Client: The target is dynactin subunit 6 from Dothideomycetes. The site combines strands, loops and a helical stretch, with both nonpolar and charged side chains.

Target sequence: MSGDTSNRQSSSSNPRPSSKRLSTAPTAPRAPTNLDPTCTIASHALLTGHYSISVGANAILHPYSKIVSSQGLVEIGEGSMLWEKSVVGIDGVGGLEAGAEEKVTHLGKNVVVETGAIVEAGVVIGNGTLVESFTRIGEGSVIGKYCKIMTQISLSPGSVLEDYTIVYGPNQRRKDKTMERNHLVEDIKAAAHQKQIKGLQQLIPSNLAKWQTA

Starting 91-residue minibinder: MTSEEKYEKLKELMENAANFSKEKLDEFIRLMEEHKDDEDFSIYLTSAFLQALDYIVADNEELFKEREKIMKEGFDLQKLIELAKKHFENN

Predicted starting complex, target first:
């Protein structure tokens, strides 16, 4: 999948294009992007679709991560991370009714989507939530802040998780009452996350310029 | 360890958190001691350990409650390490 911007429409010797258009080969389909200058978009990360894609400050898209805005705009909050082979915004398999309104996908601040995890279109994820490897968050789900969906779990479309929920099996959920009442663990995790951002920013060469539009 | 080696180690540990073993616990303890003067890496290691500990306690009610008690009394990494050791001694 190429994000190459070398699709030149020939500027003819026509001094005043009354065009309407024209006619060259169609511009390669590429999402409009709003990318914070501090975000990191690694080589082989892919941003595709036709709705807008926003990536916030200090967010990190690891190699081979993918954002798909074919079903609606996708917002990646400040400090959020998409790890290798994760996918955000893709159309759901057993999803909500087709032909409905745009399915906006939103990740809050400091959300981590680990290797191979899939966040389907229309999902909203609150700040600080961890979506572990090879999970699948069903279309239209609403996930609170500081949740953890443990590895290889699939949430059905339209799932709703309250803040501080741990999903540790197909139908096994518990509230992290200690996290809810004791901000020390939140502070440690936030500090670790910020240090990890700084480390990854030094290690991952960013290909941000490829995705910027003048 | 170089910064790249530390990054790859953290990636490995996070990718294998669900398969956390006694050998991985011993590795965490060793790395924490060897790198105690590296504040950033120590924070990374602590965060990775807490993630692995979540797997250890997730479907064990007794261990989950012990973890909650330790956290309520204030963060004490050494007690959390001993909790993980207890898990492997009993299983």
């Amino acid at each position: 999948m190429s994000g190459d911007t070398s699709n030149r429409q020939s500027s003819s010797s026509n001094p005043r294009p009354s065009s309407k258009r024209l006619s060259t080969a169609p511009t390669a389909p590429r999402a409009p992007t709003n990318l914070d200058p501090t975000c990191t978009i690694a080589s082989h990360a892919l941003l595709t679709g036709h709705y807008s894609i926003s990536v916030g400050a200090n967010a990190i898209l690891h190699p081979y991560s993918k954002i798909v805005s074919s079903q609606g705009l996708v917002e990646i909050g400040e400090g959020s991370m998409l790890w290798e082979k994760s996918v955000v915004g893709i159309d759901g398999v057993g999803g909500l009714e087709a032909g409905a309104e745009e399915k906006v996908t939103h990740l809050g601040k400091n959300v981590v989507v680990e290797t191979g995890a899939i966040v389907e279109a229309g999902v909203v994820i609150g700040n600080g939530t961890l979506v572990e490897s090879f999970t699948r968050i069903g279309e239209g789900s609403v996930i609170g802040k500081y949740c953890k969906i443990m590895t290889q779990i699939s949430l059905s479309p339209g799932s709703v998780l309250e803040d501080y929920t741990i999903v540790y099996g197909p139908n096994q959920r518990r509230k992290d009452k200690t996290m809810e009442r004791n901000h020390l663990v939140e502070d440690i995790k936030a500090a670790a996350h910020q240090k990890q951002i700084k480390g990854l920013q030094q290690l991952i060469p960013s290909n941000l310029a490829k995705w910027q539009t003048a | 360890m170089t910064s790249e080696e530390k990054y790859e180690k953290l990636k490995e540990l996070m990718e294998n958190a669900a398969n956390f073993s006694k050998e991985k616990l011993d590795e965490f303890i060793r790395l924490m001691e060897e790198h105690k003067d590296d504040e950033d890496f120590s924070i990374y290691l602590t965060s990775a350990f807490l993630q692995a500990l979540d797997y250890i306690v997730a479907d064990n009610e007794e261990l989950f409650k012990e973890r909650e008690k330790i956290m309520k009394e204030g963060f004490d990494l050494q007690k959390l390490i001993e909790l993980a050791k207890k898990h492997f001694e009993n299983n």

Consultant: Every structure and binding outcome here is predicted from models of the complex, and none is measured. The starting binder has no reliably modelled position on the target. Each candidate is compared with the parent sequence, meaning the best design so far.

Client: In which direction does I43→Y shift affinity?

Consultant: Downward; predicted affinity drops. An aromatic ring replaces a branched side chain in binder helix 3. Neither version docks convincingly, so contacts cannot explain the drop. I43 stays.

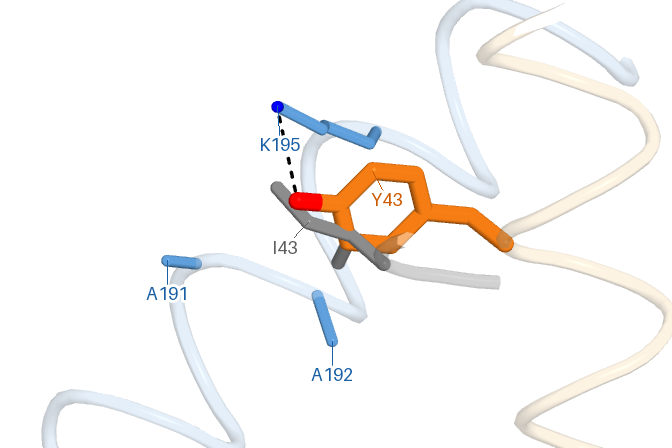
Binder I43→Y is shown with the old side chain gray, the new one orange, and target A191, A192 and K195 blue. Dashes in these pictures mark polar contacts in a single prediction; only those that persist from model to model count as bonds in the text.

Client: How would E61→R change the interaction?

Consultant: It is predicted to weaken it. This reverses a charge in binder helix 4, but the placement remains too uncertain to suggest a cause. E61 stays.

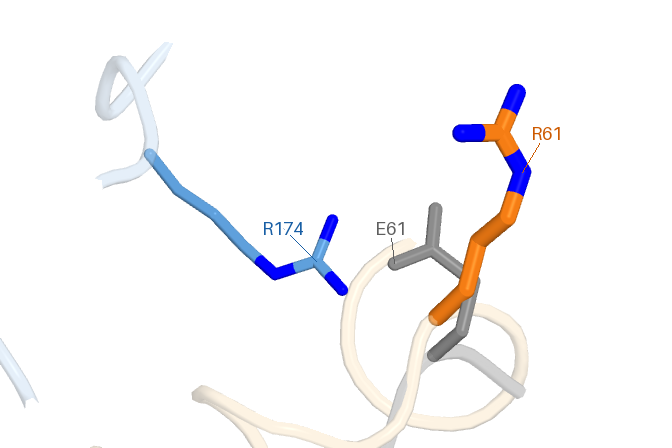
Binder E61→R appears with target R174.

Client: How does D59→P compare with the parent sequence?

Consultant: It far outperforms it in predicted affinity. The binder now has a well-defined placement, with P59, in the loop after helix 3, resting against target Y168. Proline restricts the backbone and removes a charge, which may both shape the turn and suit the aromatic neighbor. This becomes the parent sequence.

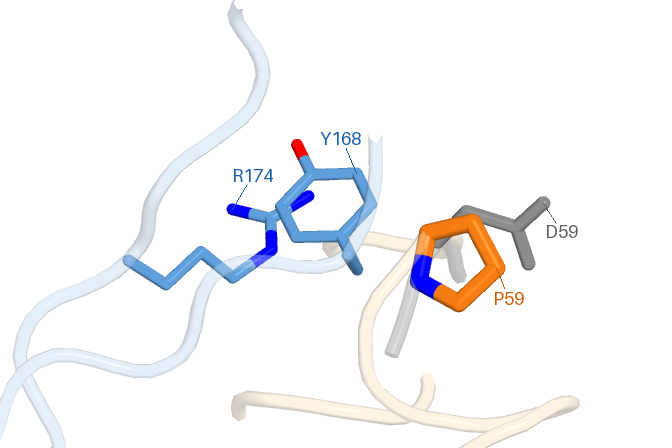
Binder D59→P appears with target Y168 and R174.

Client: True or false: A58→P would boost affinity.

Consultant: False; modelled affinity goes down. Either residue contacts target Y168 and hydrogen-bonds through its backbone to target R174. Proline also reaches target I166, while binder D54 gains packing against target K148 and binder E61 a salt bridge to R174. Those gains don't explain the loss; perhaps proline strains helix 3. A58 stays.

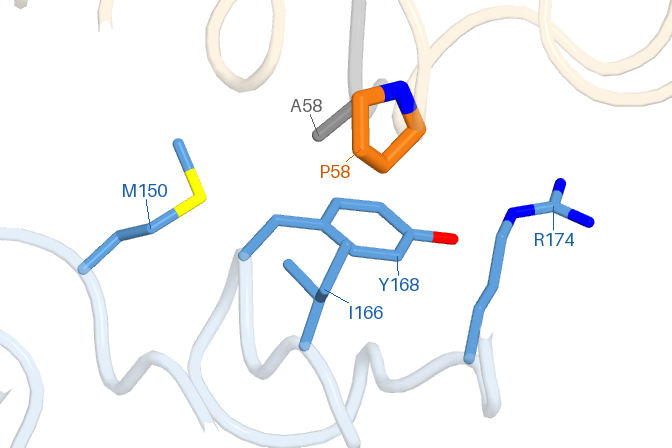
Binder A58→P is shown with target M150, I166, Y168 and R174.

Client: What happens to binding with E68→I?

Consultant: It is expected to fall. In binder helix 4, glutamate grazes target K175, K177 and T178, whereas isoleucine brushes D176 and T178. A hydrophobic side chain probably gains little in such polar surroundings. E68 stays.

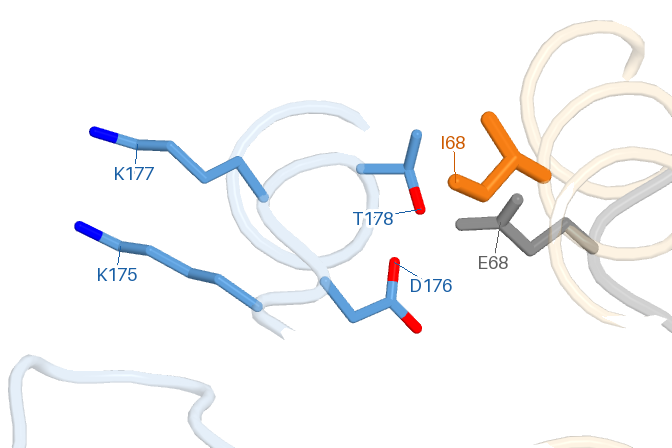
Binder E68→I appears with target K175, D176, K177 and T178.

Client: Would switching to the E39→D candidate improve our binder?

Consultant: No, the prediction is a lateral change. Neither acid holds a lasting target contact from this helix 3 position, which may be why shortening it matters little. The parent sequence stands.

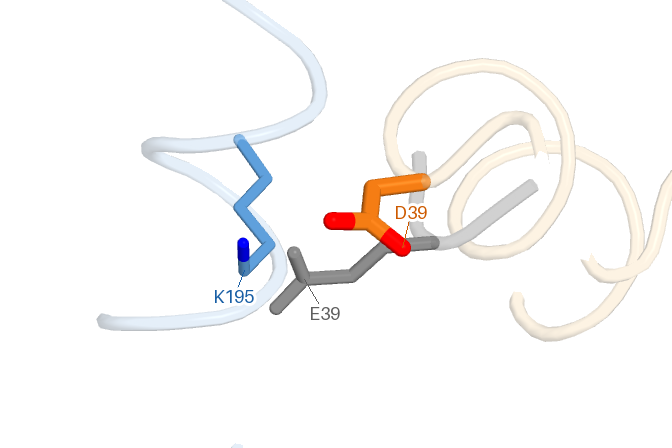
Binder E39→D is drawn with target K195.

Client: Which way do Y7→N, Q51→N and D54→Y together move affinity?

Consultant: Sharply downward, by prediction. In the parent sequence, Y7 of helix 1 hydrogen-bonds to target H62 and E84 and nestles among H62, W83, L200 and L203. On binder helix 3, Q51 hydrogen-bonds to target E114 and contacts L130 and E132, while binder D54 forms a salt bridge with target K148. The candidate no longer docks convincingly. Shrinking two side chains and removing a charge plausibly undoes these interactions, though no single substitution can be blamed. None is kept.

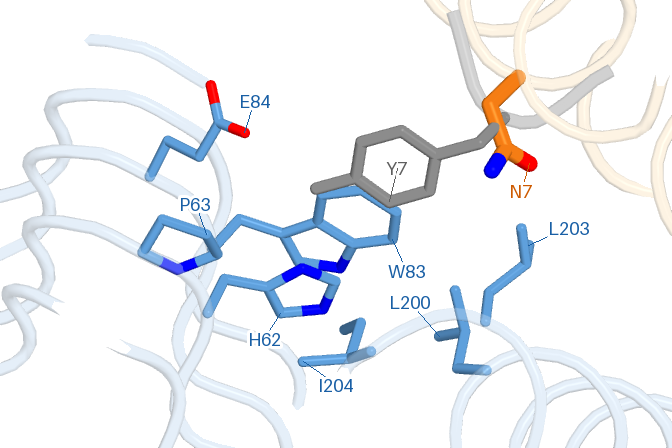
Binder Y7→N, overlaid on the parent sequence's pose, appears with target H62, P63, W83, E84, L200, L203 and I204.

Client: How would E15→Y, I43→D and K72→N change the interaction?

Consultant: They are expected to leave it much the same. In binder helix 1, Y15 keeps glutamate's hydrogen bond to target T115 and adds one to E84. Binder D43, like isoleucine, lies against target A192 and K195, and adds a salt bridge to K195. Binder N72 hydrogen-bonds to target T178, which lysine only grazes. The cost of pulling polar groups from water may offset these bonds. The parent sequence stands.

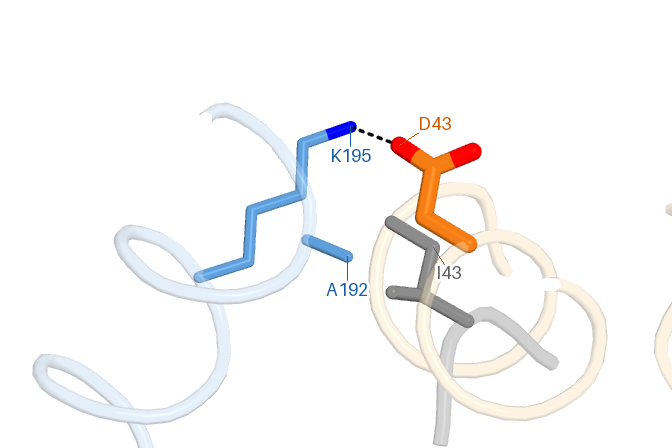
Binder I43→D is shown with target A192 and K195.

Client: How does Y44→M measure up against the parent sequence?

Consultant: It is predicted to bind far better. From binder helix 3, tyrosine contacts target Q196, whereas methionine reaches A192, K195 and Q196. Binder Q51 also gains a backbone hydrogen bond to target K148. The flexible, nonpolar side chain probably fits along the target helix better than a rigid ring. M44 is carried forward.

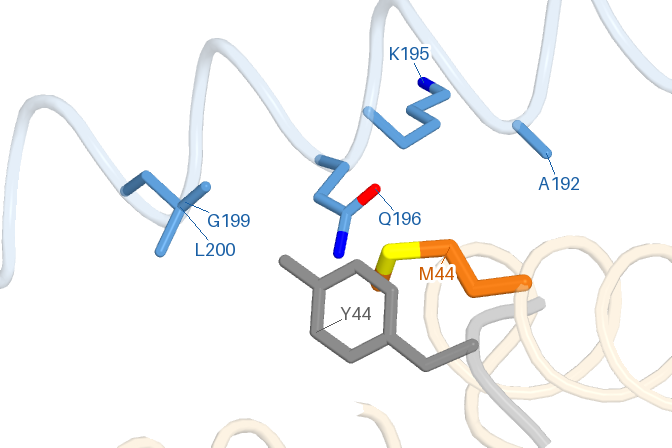
Binder Y44→M appears with target A192, K195, Q196, G199 and L200.

Client: True or false: Y7→L, Y55→H and K72→D would raise affinity.

Consultant: True, computed affinity goes up. Binder L7 sits against target G199, replacing tyrosine's contacts with W83, L200 and L203. Nearby, binder E4, L10 and E15 gain contacts with target L203, Q196 and W83, respectively, suggesting that helix 1 settles differently.

In binder helix 3, H55 keeps the hydrogen bond to target E132 and the packing with E132 and M150, but loses T151; binder Q51 also loses its packing against E132. In helix 4, binder D72 forms a salt bridge with target R181, where lysine has no stable partner. The credit cannot be divided, and all three substitutions enter the parent sequence.

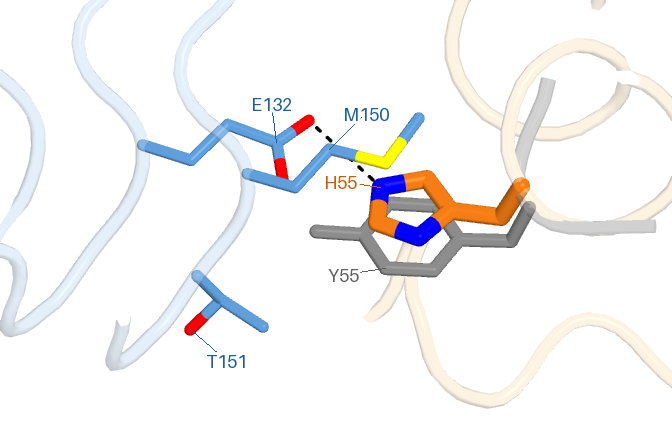
Binder Y55→H is drawn with target E132, M150 and T151.

Client: What happens to binding with A18→Q, R67→K and D72→S?

Consultant: It is predicted to stay put. In a binder loop, Q18 leans on target T151, which alanine scarcely reaches. K67 in binder helix 4 preserves arginine's salt bridge to target D176. Binder positions 68 and 72 both lose their bridges to target R181, and binder D54 loses packing against target K148. Either the changes balance or those contacts contribute little. The parent sequence stands.

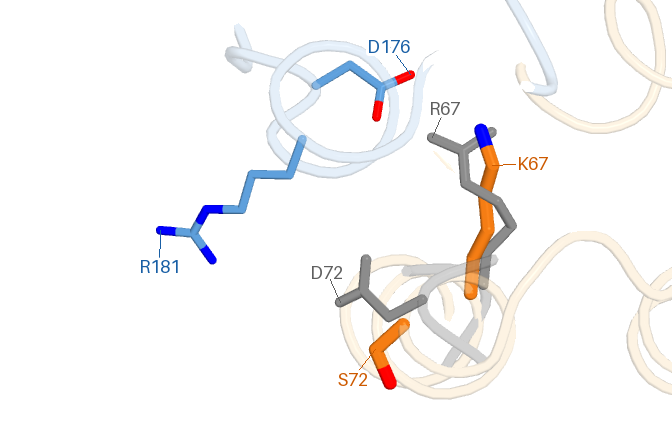
Binder R67→K and D72→S appear with target D176 and R181.

Client: Would adopting E4→K, D26→E and H55→Y be an improvement?

Consultant: No, it is a sideways step in the models. Binder position 4, in helix 1, touches target L203 with either charge, and position 26, in helix 2, has no persistent target contact either way. Binder Y55 retains target E132 and M150 and regains T151, including a hydrogen bond to its backbone. Either ring therefore seems acceptable here. The parent sequence is retained.

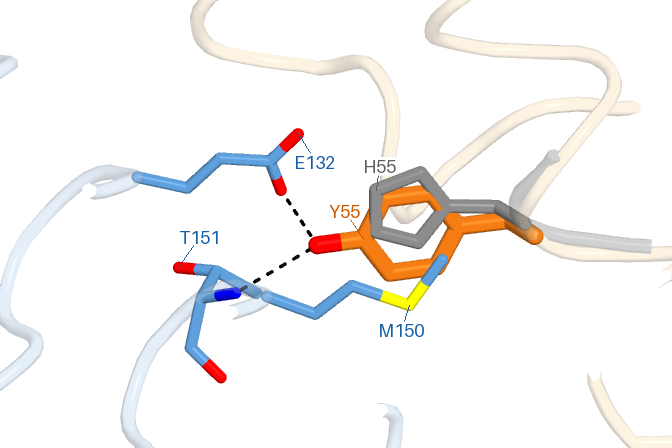
Binder H55→Y is shown with target E132, M150 and T151.

Client: In which direction do E4→K, K11→R and M14→R shift affinity?

Consultant: Neither; predicted affinity is about unchanged. All lie in binder helix 1, where position 4 still meets target L203, and 11 and 14 still meet target W83. Binder R11 keeps the salt bridge to target E84 and adds a hydrogen bond to T115. Binder R14 adds a bridge to target E114 and a hydrogen bond to Q196. The cost of burying charge, or binder E68's lost bridge to target R181, may cancel the gains. None is carried forward.

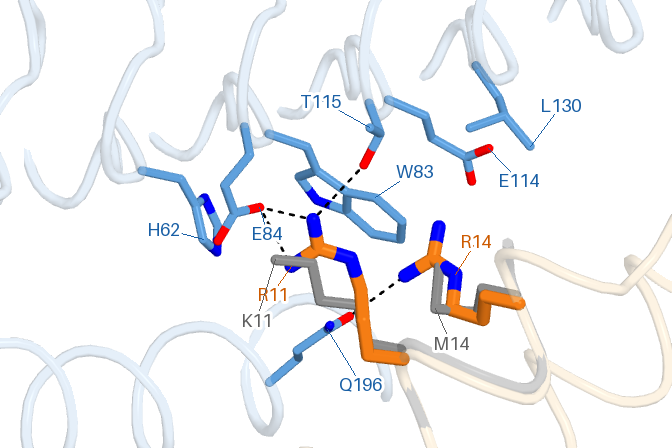
Binder K11→R and M14→R appear with target H62, W83, E84, E114, T115, L130 and Q196.

Client: How would K11→N, P59→I and F64→M affect the interaction?

Consultant: They are predicted to weaken it greatly. Binder N11 still touches target W83 but loses the salt bridge to E84. Binder I59 still meets target Y168 but lacks proline's backbone constraint. In helix 4, binder M64 keeps phenylalanine's contact with target R174 but loses D176. Although binder L7 gains target L203, binder L10 loses target Q196, and binder M14 and E15 lose W83. Helix 1 may be loosening, but the individual effects cannot be separated. The parent sequence stands.

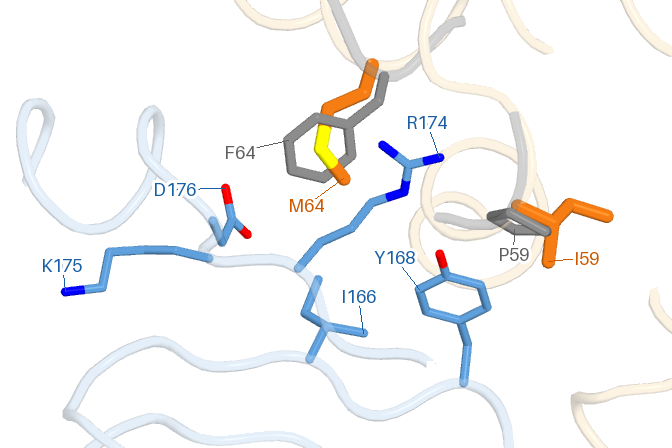
Binder F64→M and P59→I are drawn with target I166, Y168, R174, K175 and D176.

Client: How does the candidate with K11→R, E61→Q and E68→R compare?

Consultant: It closely matches the parent sequence in predicted affinity. Binder R11 again adds a hydrogen bond to target T115, and binder Q61 adds one to target R174 while staying against it. Binder R68 escapes a like-charge encounter with target D176, but trades the salt bridge with target R181 for likely repulsion. These effects may cancel, and the parent sequence is kept.

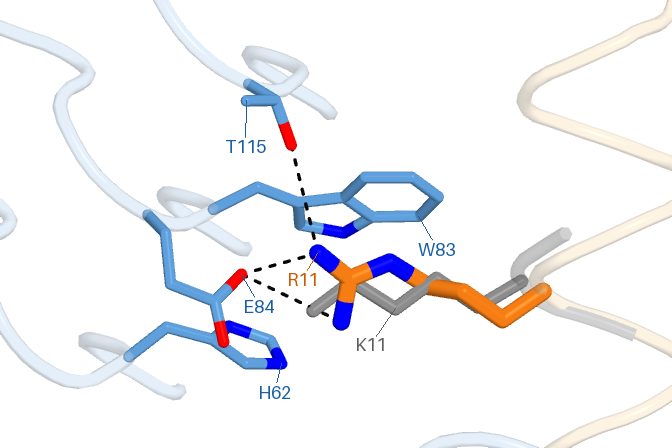
Binder K11→R appears with target H62, W83, E84 and T115.

Client: Which design ranks best overall?

Consultant: The one carrying Y7→L, Y44→M, Y55→H, D59→P and K72→D. It has a confidently modelled interface and is predicted to bind far better than the start.

Its sequence: MTSEEKLEKLKELMENAANFSKEKLDEFIRLMEEHKDDEDFSIMLTSAFLQALDHIVAPNEELFKEREKIMDEGFDLQKLIELAKKHFENN

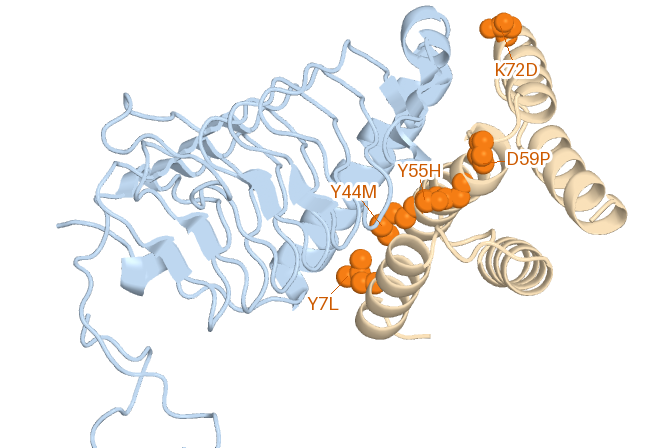
The whole complex shows the target in pale blue and the binder in pale orange, with side chains that differ from the start as orange spheres.

Client: What does this target want from a binder?

Consultant: The predictions most clearly favor proline at binder position 59, against target Y168, and flexible, nonpolar methionine at 44, along target A192, K195 and Q196.

Grouped substitutions give less direct support for leucine at binder position 7, a positive charge at 11 facing target E84, glutamine at 51 facing target E114, an acid at 54 facing target K148, and phenylalanine at 64 against target R174 and D176. Histidine or tyrosine serves at binder position 55, and arginine or lysine at 67, while the acid at 72 appears dispensable.

In the binder, the predictions favor avoiding proline at helical position 58, isoleucine at 68 and, judging only from the starting design, tyrosine at 43 and arginine at 61. They favor preserving the loop proline and the packing along the helices over simply adding hydrogen bonds or salt bridges.